# Fitting an Antibody to a Retrotransposon Gag Domain

The starting design is an antibody Fv that rests mainly by its VH loops against the helices of a retrotransposon gag domain-containing protein from the gambiae species complex. All structures and outcomes here come from computation, so every verdict on binding is a prediction rather than a measurement.

Target: MMSSGTLCELLRKQYSPQVAVFRERTVFYNARQEPGESVTVWYGRLKKLSVDCRFGENLEAILLDKFVTGLRSGMIMDRLCEENEGLTLELALELAVNKECALKSEVAGAGAGLC

Starting design: VH: EVQLQQSGPELVKPGASVKISCKASGYTFILYTINWVKQSHGKSLEWIGNIEAFYGEISYNQKFKGKATLTVDKSSTTAYMELRSLTSEDSAVYYCTRSGIVSEASDYWGQGTTLTVSS VL: DIVMTQSHKFMSTSVGDRVSITCKASQDIGRDLAWYQQKPGQSPKLLIYSAKKRHTGVPDRFTGSGSGTDFTFTISSVQAEDLAVYYCQQYKVPPYTFGGGTKLEIK

Structure prediction before any mutation:
């Protein structure tokens, strides 16, 4: 049995496949990290939004760029901006998660850094 | 060095249940998806399903709905697959795998867990 | 379910030869195809993803090509250590189905 989200995606594709590509890309490029949204939730949302964007071989580079540039201003974005063009998507995600966990540990003062 | 360490071989009787574990290490567990794959003796590979580690979102192959139950424990970075109502047709090697960060291809595989269901 | 067909279950070759293994999808999967190598007694290992991208550490004698429904995996100069079963897998649409495998025998 299909989830409601999966059914909605199939219906969109059925009605406007070509228009749907640029509509999907518009949603993707307009997305930004929401207040209170963890970096993993942010990346998960980007990945989901990219499914029908047909980015092809450019997908990883586009995900990296949008992940970083769409982060909320603050210490996590600043940490990632210390890296040069050699930054990979995997490293960016790891750095963001680690920085977020470190910031939460400083506020909580506990060993809840298992994120 | 990404590692997926599976629990050891199981010999069980028909009708029983078994829970196979897959301990992940060497990477940030919650960013990835764990897949489960069955390899019957003399047969090809079958995708059973996967579980996204952060949200616990699961996708099952319809063939294995009702047979397999997938879970994760984020704190121990361990994925589990429970197989119920075992029959001789469930005898196989079972693998856990990790999907890549972007592609759904299985970039790392556990060592496999041999399940033998014998009357 | 998308059926993945590898037309040859067995292929026999010699060291130094070029060999190609084919995989056909029952419907368009774009480039969402992987190739795995399973040596005797071992777990499968990823060689190729996205139809033609080599996984980290995979020698450049292993290549993949194709898109849509017809895919090819090529070993440009077979080595003795390439004795294995090779599987394709589509990951476009769940369930993420595998081909039946092609066993490469080295003579």
């Amino acid at each position: 049995m299909m989830s409601s989200g999966t059914l909605c995606e199939l219906l969109r594709k059925q009605y406007s496949p070509q228009v749907a590509v640029f509509r999907e890309r518009t949603v993707f490029y307009n997305a930004r990290q929401e207040p209170g949204e963890s970096v993993t939730v942010w990346y998960g949302r980007l990945k989901k939004l990219s499914v029908d964007c047909r980015f092809g071989e450019n997908l990883e580079a586009i995900l990296l760029d949008k992940f970083v540039t769409g982060l909320r201003s603050g210490m996590i974005m600043d940490r990632l901006c210390e890296e040069n063009e050699g930054l990979t998507l995997e490293l960016a995600l790891e750095l963001a998660v680690n920085k977020e966990c470190a910031l939460k540990s400083e506020v909580a003062g506990a060993g809840a850094g298992l994120c | 060095e990404v590692q997926l360490q599976q629990s050891g071989p199981e010999l069980v009787k028909p009708g029983a249940s078994v829970k196979i574990s897959c301990k992940a290490s060497g990477y940030t567990f919650i960013l990835y998806t764990i897949n489960w794959v069955k390899q019957s003796h003399g047969k090809s590979l079958e995708w059973i399903g996967n579980i996204e580690a952060f949200y616990g979102e699961i996708s099952y192959n319809q063939k294995f709905k009702g047979k397999a139950t997938l879970t994760v424990d984020k704190s121990s970075t361990t994925a589990y697959m429970e197989l119920r109502s075992l029959t001789s047709e469930d005898s196989a090697v079972y693998y856990c795998t990790r999907s890549g960060i972007v592609s759904e291809a299985s970039d790392y595989w556990g060592q496999g867990t041999t399940l033998t269901v014998s009357s | 379910d998308i059926v993945m067909t590898q037309s040859h279950k067995f292929m026999s070759t010699s060291v130094g030869d070029r060999v190609s293994i084919t995989c056909k999808a029952s419907q368009d999967i774009g480039r969402d195809l992987a190739w795995y190598q399973q040596k005797p007694g071992q777990s499968p290992k990823l060689l190729i993803y996205s139809a033609k991208k080599r996984h980290t550490g995979v020698p450049d004698r292993f290549t993949g090509s194709g898109s849509g429904t017809d895919f090819t995996f090529t070993i440009s100069s077979v080595q003795a250590e390439d004795l294995a079963v090779y599987y394709c897998q589509q990951y476009k649409v769940p369930p993420y189905t595998f081909g039946g495998g092609t066993k490469l025998e080295i003579k």

Residues are numbered sequentially along each chain, not by an antibody scheme.

In CDR-H1, VH Ile30 touches target Thr40, VH Leu31 lies against target Thr40, Leu93 and Val97, and VH Tyr32 hydrogen-bonds to target Glu90. In CDR-H2, VH Phe54 covers target Thr40 and Val41, with VH Tyr55 also meeting Val41. In CDR-H3, VH Ile101 nestles against target Tyr43, Leu89 and Leu93 while its backbone hydrogen-bonds to target Tyr43 and Lys47. VH Val102 reaches target Leu59, Glu60 and Leu63.

Each step mutates the current lead, initially this design, and is judged against it.

## CDR-H1 and CDR-H3

Q: What does VH T28E do in CDR-H1?

A: It is predicted to impair binding. VH Thr28 only grazes target Glu94 and Val97, and with glutamate there the complex cannot be modelled reliably. A negative charge probably sits poorly between another acid and a nonpolar side chain. The starting design remains the current lead.

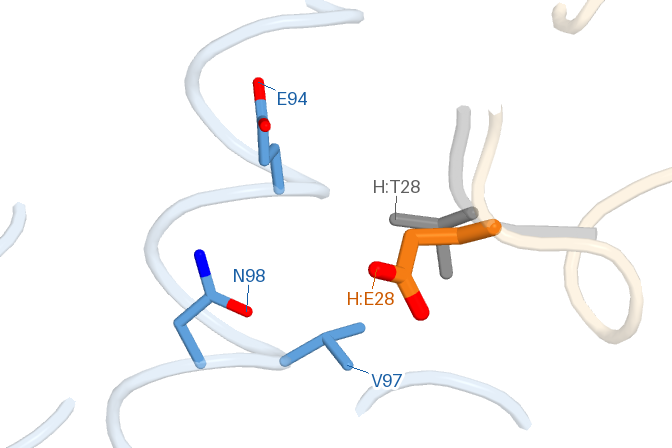
VH T28E near target Glu94, Val97 and Asn98, with the old side chain gray, the new one orange and target residues blue, as in all the close-ups. Dashes in these pictures mark polar contacts in a single prediction; a bond that most other predictions lack is treated as absent in the text.

Q: What about VH T28V/I101L, one mutation in each loop?

A: Predicted binding improves, and the pair becomes the current lead. VH Val28 settles against target Glu94 and Val97, where a methyl in place of threonine's hydroxyl plausibly suits the nonpolar surface. VH Leu101 keeps both backbone hydrogen bonds and still meets target Leu89 and Leu93, but trades side-chain contact with target Tyr43 for Glu90. VH Val102 loses target Leu59. Either mutation, or both, could supply the gain.

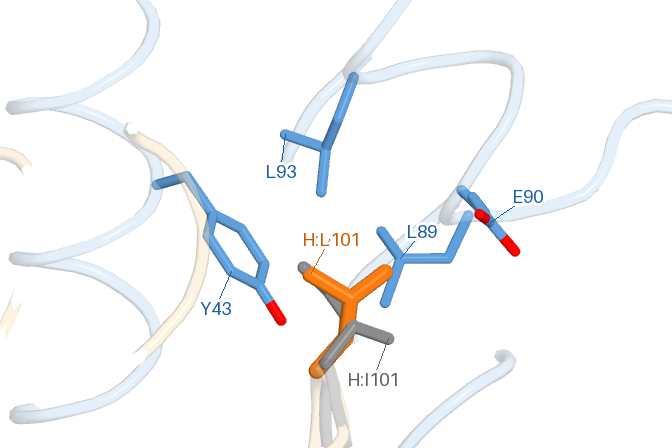
VH I101L among target Tyr43, Leu89, Glu90 and Leu93.

Q: How does VH L101T fare?

A: It is predicted to impair binding severely. Leucine lies against target Leu89, Glu90 and Leu93, whereas the threonine variant finds no dependable placement. Shorter and more polar, threonine likely leaves the two target leucines poorly covered. VH Leu101 stays.

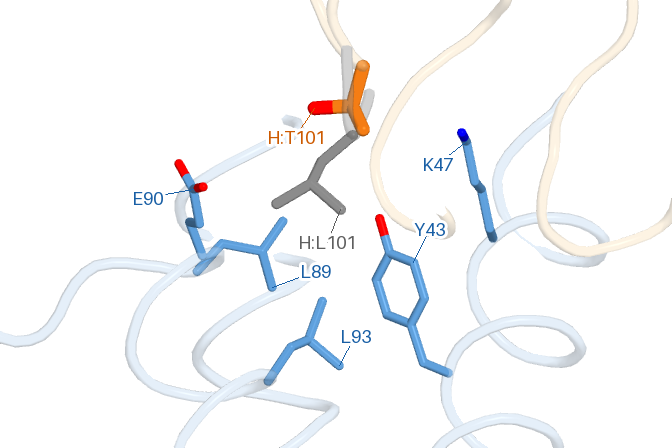
VH L101T with target Tyr43, Lys47, Leu89, Glu90 and Leu93.

Q: What follows from VH Y32P, back in CDR-H1?

A: The mutation is predicted to impair binding and is dropped. VH Tyr32 hydrogen-bonds to target Glu90, while proline makes no lasting contact with the target. The cost may come from removing the aromatic ring or from constraining the loop's backbone.

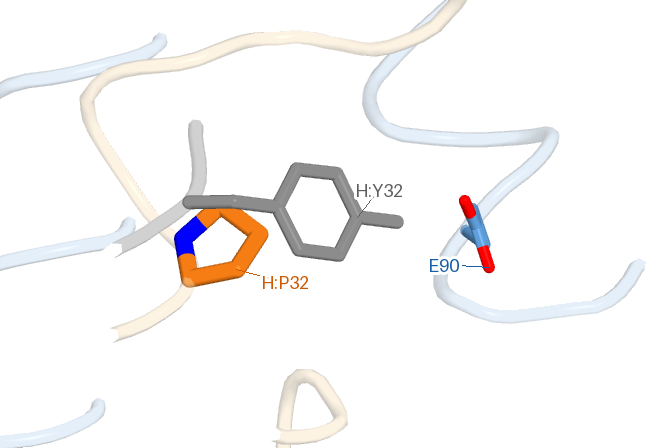
VH Y32P beside target Glu90.

Q: And VH L31V/L101F, shrinking one leucine and enlarging another?

A: Predicted binding falls sharply, so both leucines stay. They normally share target Leu93, with VH Leu31 also spanning target Thr40 and Val97, but this variant's position on the target is uncertain. Valine may fall short, or phenylalanine may crowd its site; the step cannot separate the two.

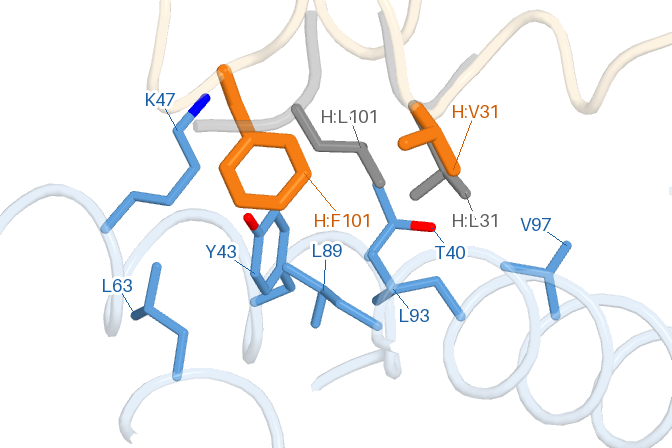
VH L31V/L101F laid onto the earlier design's pose, with target Thr40, Tyr43, Lys47, Leu63, Leu89, Leu93 and Val97.

## CDR-H2, CDR-L2 and the neighboring loops

Q: What happens when VH Y32K/L101F is combined with VL K52Y in CDR-L2?

A: The trio is predicted to impair binding greatly and is set aside. In the current lead, VH Tyr32 bonds to target Glu90, VH Leu101 meets the target's leucines, and VL Lys52 forms a salt bridge with target Glu57. No trustworthy model shows what replaces these contacts. Phenylalanine at VH 101 has now appeared in two large losses, which makes it a suspect without isolating it.

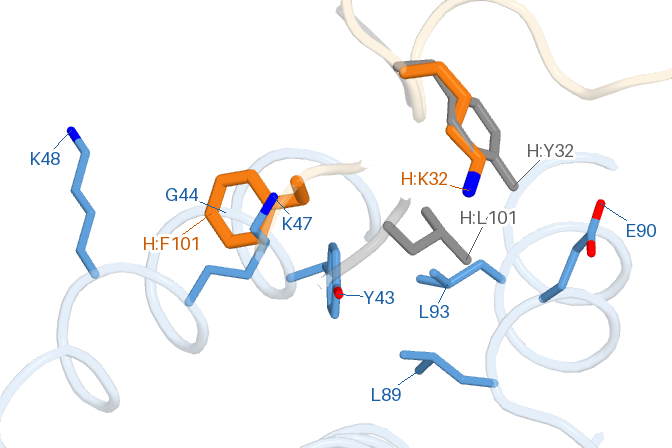
VH Y32K/L101F laid onto the earlier design's pose, with target Tyr43, Gly44, Lys47, Lys48, Leu89, Glu90 and Leu93.

Q: How does VH L31N/F54I, spanning CDR-H1 and CDR-H2, compare?

A: It is predicted to bind far worse, leaving the current lead unchanged. VH Leu31 and Phe54 both touch target Thr40, and the variant has no convincing bound arrangement. A small amide seems a poor partner for target Leu93 and Val97, though replacing the flat ring beside target Val41 may also matter.

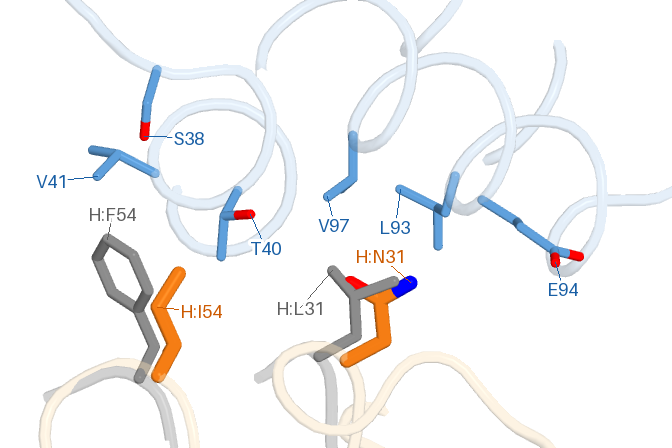
VH L31N/F54I laid onto the earlier design's pose, with target Ser38, Thr40, Val41, Leu93, Glu94 and Val97.

Q: Suppose both new residues are aliphatic, as in VH Y55L/L101V?

A: This pair is predicted to impair binding heavily and is not kept. Its contacts cannot be read with confidence. In the current lead VH Tyr55 merely brushes target Val41, so suspicion falls more on VH 101, where valine, like threonine, may be too short to cover target Leu89 and Leu93.

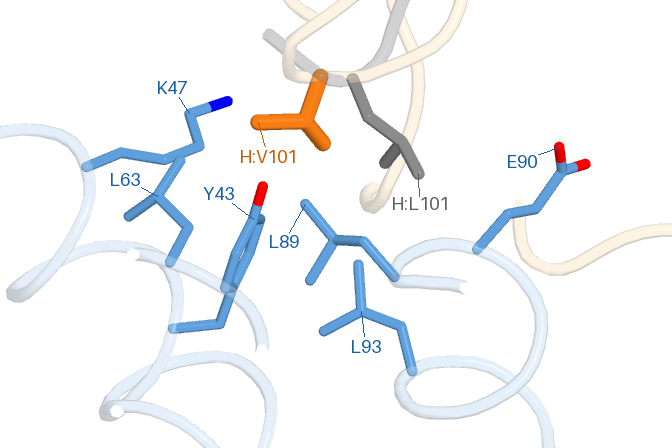
VH L101V with target Tyr43, Lys47, Leu63, Leu89, Glu90 and Leu93.

Q: What does VL K52S do on its own?

A: Predicted binding is essentially unchanged. The salt bridge to target Glu57 disappears and serine holds no regular contact, while VH Val102 regains target Leu59. The bridge may be worth little, as exposed ion pairs often are, or the regained contact may offset it. The current lead keeps VL Lys52.

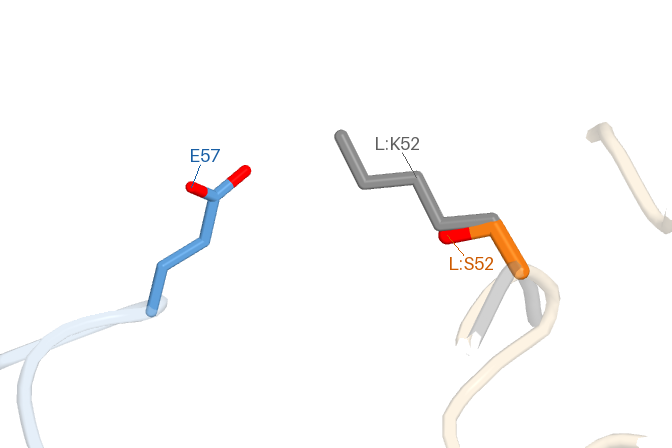
VL K52S beside target Glu57.

## Around target Glu90 and Thr40

Q: What is the effect of removing one hydroxyl with VH Y32F?

A: It is predicted to improve binding, and VH Phe32 joins the current lead. The hydrogen bond to target Glu90 gives way to contact from the ring, and VH Arg98 gains a salt bridge with that same glutamate. Removing the hydroxyl may free the acid for a charged partner. In hindsight, the lost hydrogen bond alone is unlikely to explain proline's result.

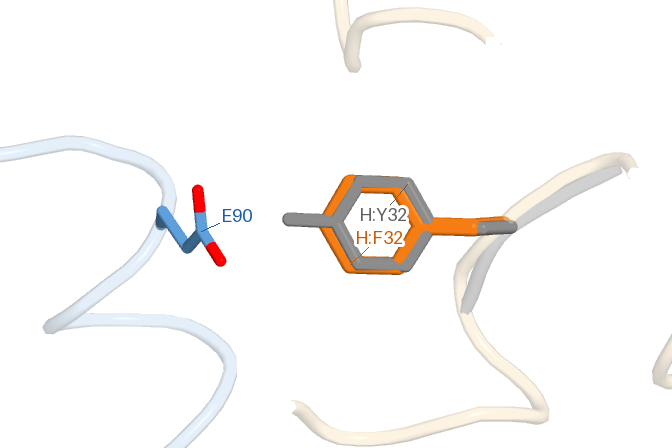
VH Y32F beside target Glu90.

Q: Where does VH L31R/F32M/Y55G take the design?

A: Predicted binding drops steeply, and none of the three is retained. The modelled complex is too doubtful to show new contacts. Arginine brings charge to leucine's spot by target Leu93 and Val97, methionine replaces the ring against target Glu90, and glycine removes a side chain that skims target Val41. Any of these could contribute.

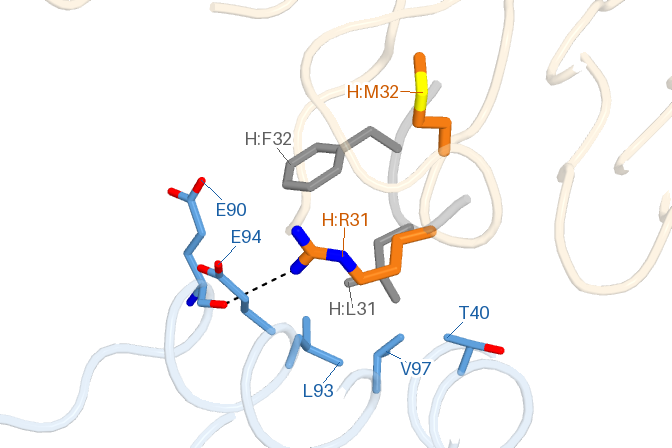
VH L31R/F32M with target Thr40, Glu90, Leu93, Glu94 and Val97.

Q: What of VH F32T/L101G together with the framework mutation VL Y49D?

A: The combination is predicted to impair binding badly, so the current lead stands. No clear binding geometry emerges. The VH mutations strip away bulk that meets target Leu89, Glu90 and Leu93, and VL Asp49 puts an acid where tyrosine lightly touches target Glu60. Lost packing and charge repulsion are both plausible causes.

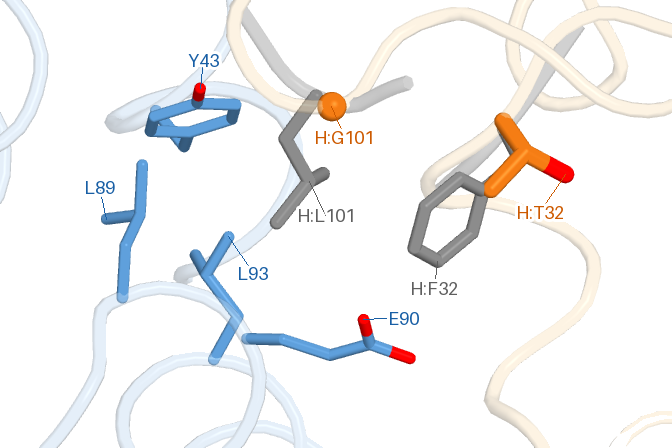
VH F32T/L101G laid onto the earlier design's pose, with target Tyr43, Leu89, Glu90 and Leu93.

Q: How does the design respond to VH F54N in CDR-H2?

A: Predicted binding stays about level, and the current lead keeps phenylalanine. Its ring lies over target Thr40 and Val41, whereas asparagine makes no persistent contact, so the contacts alone do not explain the result. The ring seems dispensable, which shifts suspicion in VH L31N/F54I toward position 31, although isoleucine is never tested alone.

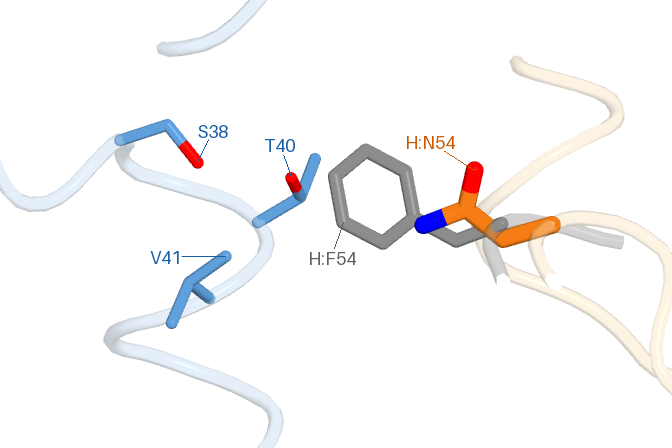
VH F54N near target Ser38, Thr40 and Val41.

## The helix carrying target Leu93

Q: How does a flexible, unbranched side chain do in VH L101M?

A: It is predicted to impair binding, though less than threonine does. Methionine touches target Tyr43, Leu89, Glu90 and Leu93, but the backbone hydrogen bonds to target Tyr43 and Lys47 are gone, and VH Leu31 loses target Val97. The longer side chain may nudge the loop out of position. Leucine is retained.

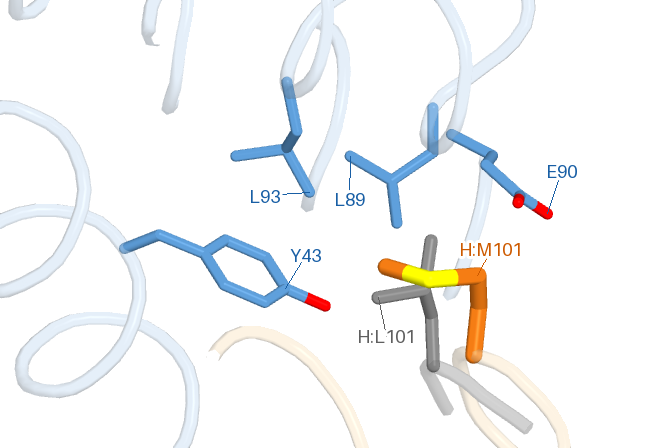
VH L101M among target Tyr43, Leu89, Glu90 and Leu93.

Q: What comes of VH Y27N/L31Y/R98L, two mutations in CDR-H1 and one at the base of CDR-H3?

A: The set is predicted to improve binding greatly and becomes the current lead. VH Tyr27 has only a glancing contact with target Glu90, whereas Asn27 hydrogen-bonds to target Asn98 and touches Leu114. VH Tyr31 keeps leucine's partners, target Thr40, Leu93 and Val97, adds Val39 and Tyr43, and hydrogen-bonds to the backbone of Leu93. VH Leu98 gives up the salt bridge to target Glu90 and makes no stable contact.

The neighbors adjust too. VH Val28 trades target Val97 for Leu93, VH Ile30 gains contact with target Thr40, and VH Phe32 leaves target Glu90. The backbone bond to target Lys47 passes from VH Leu101 to Gly100. Broader coverage by CDR-H1 is a likely reason for the gain, but no single mutation can claim it.

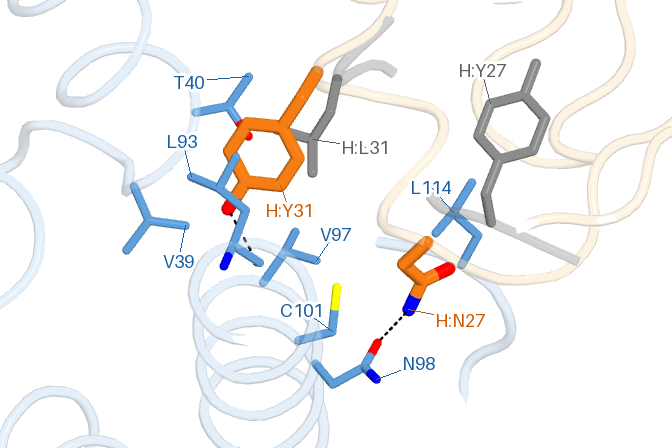
VH Y27N/L31Y with target Val39, Thr40, Leu93, Val97, Asn98, Cys101 and Leu114.

## What the target wants

The best design carries VH Y27N/T28V/L31Y/Y32F/R98L/I101L with VL unchanged. Its interface is modelled with confidence, and it is predicted to bind far better than the start.

Final design: VH: EVQLQQSGPELVKPGASVKISCKASGNVFIYFTINWVKQSHGKSLEWIGNIEAFYGEISYNQKFKGKATLTVDKSSTTAYMELRSLTSEDSAVYYCTLSGLVSEASDYWGQGTTLTVSS VL: DIVMTQSHKFMSTSVGDRVSITCKASQDIGRDLAWYQQKPGQSPKLLIYSAKKRHTGVPDRFTGSGSGTDFTFTISSVQAEDLAVYYCQQYKVPPYTFGGGTKLEIK

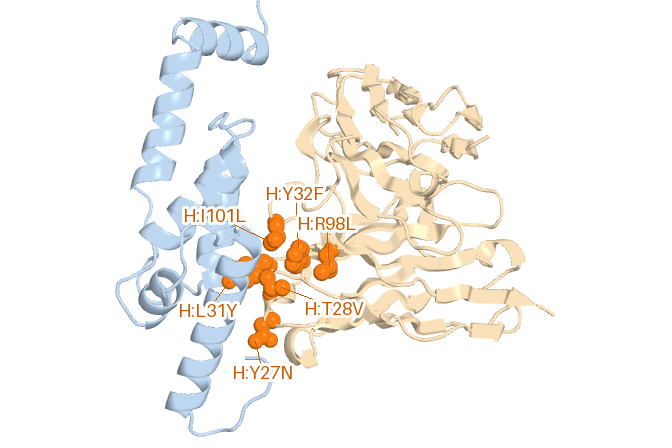
The whole final complex, with the target pale blue, the binder pale orange and the side chains that differ from the start as orange spheres.

The predictions favor an interface centered on target Leu93, approached by VH 31 and VH 101. At VH 31 they favor a large, uncharged side chain, with tyrosine offering both coverage and a hydrogen bond in the best design. At VH 101 they favor leucine, or the original isoleucine, with the loop's backbone able to bond to target Tyr43 and Lys47.

Around that center, the favored design has a small nonpolar residue at VH 28, an amide at VH 27 facing target Asn98, and phenylalanine at VH 32. Target Glu90 finishes with a hydrogen bond from VH Tyr108, so a salt bridge there appears optional. VL Tyr49 and Lys53 add hydrogen bonds to target Glu60 and the Glu57 backbone, while VH 54 and VL 52 each tolerate a small polar replacement.

The predictions argue against glutamate at VH 28, proline at VH 32, and threonine or methionine at VH 101. With less certainty, because they appear only in combinations, they also disfavor valine, asparagine or arginine at VH 31 and glycine, valine or phenylalanine at VH 101.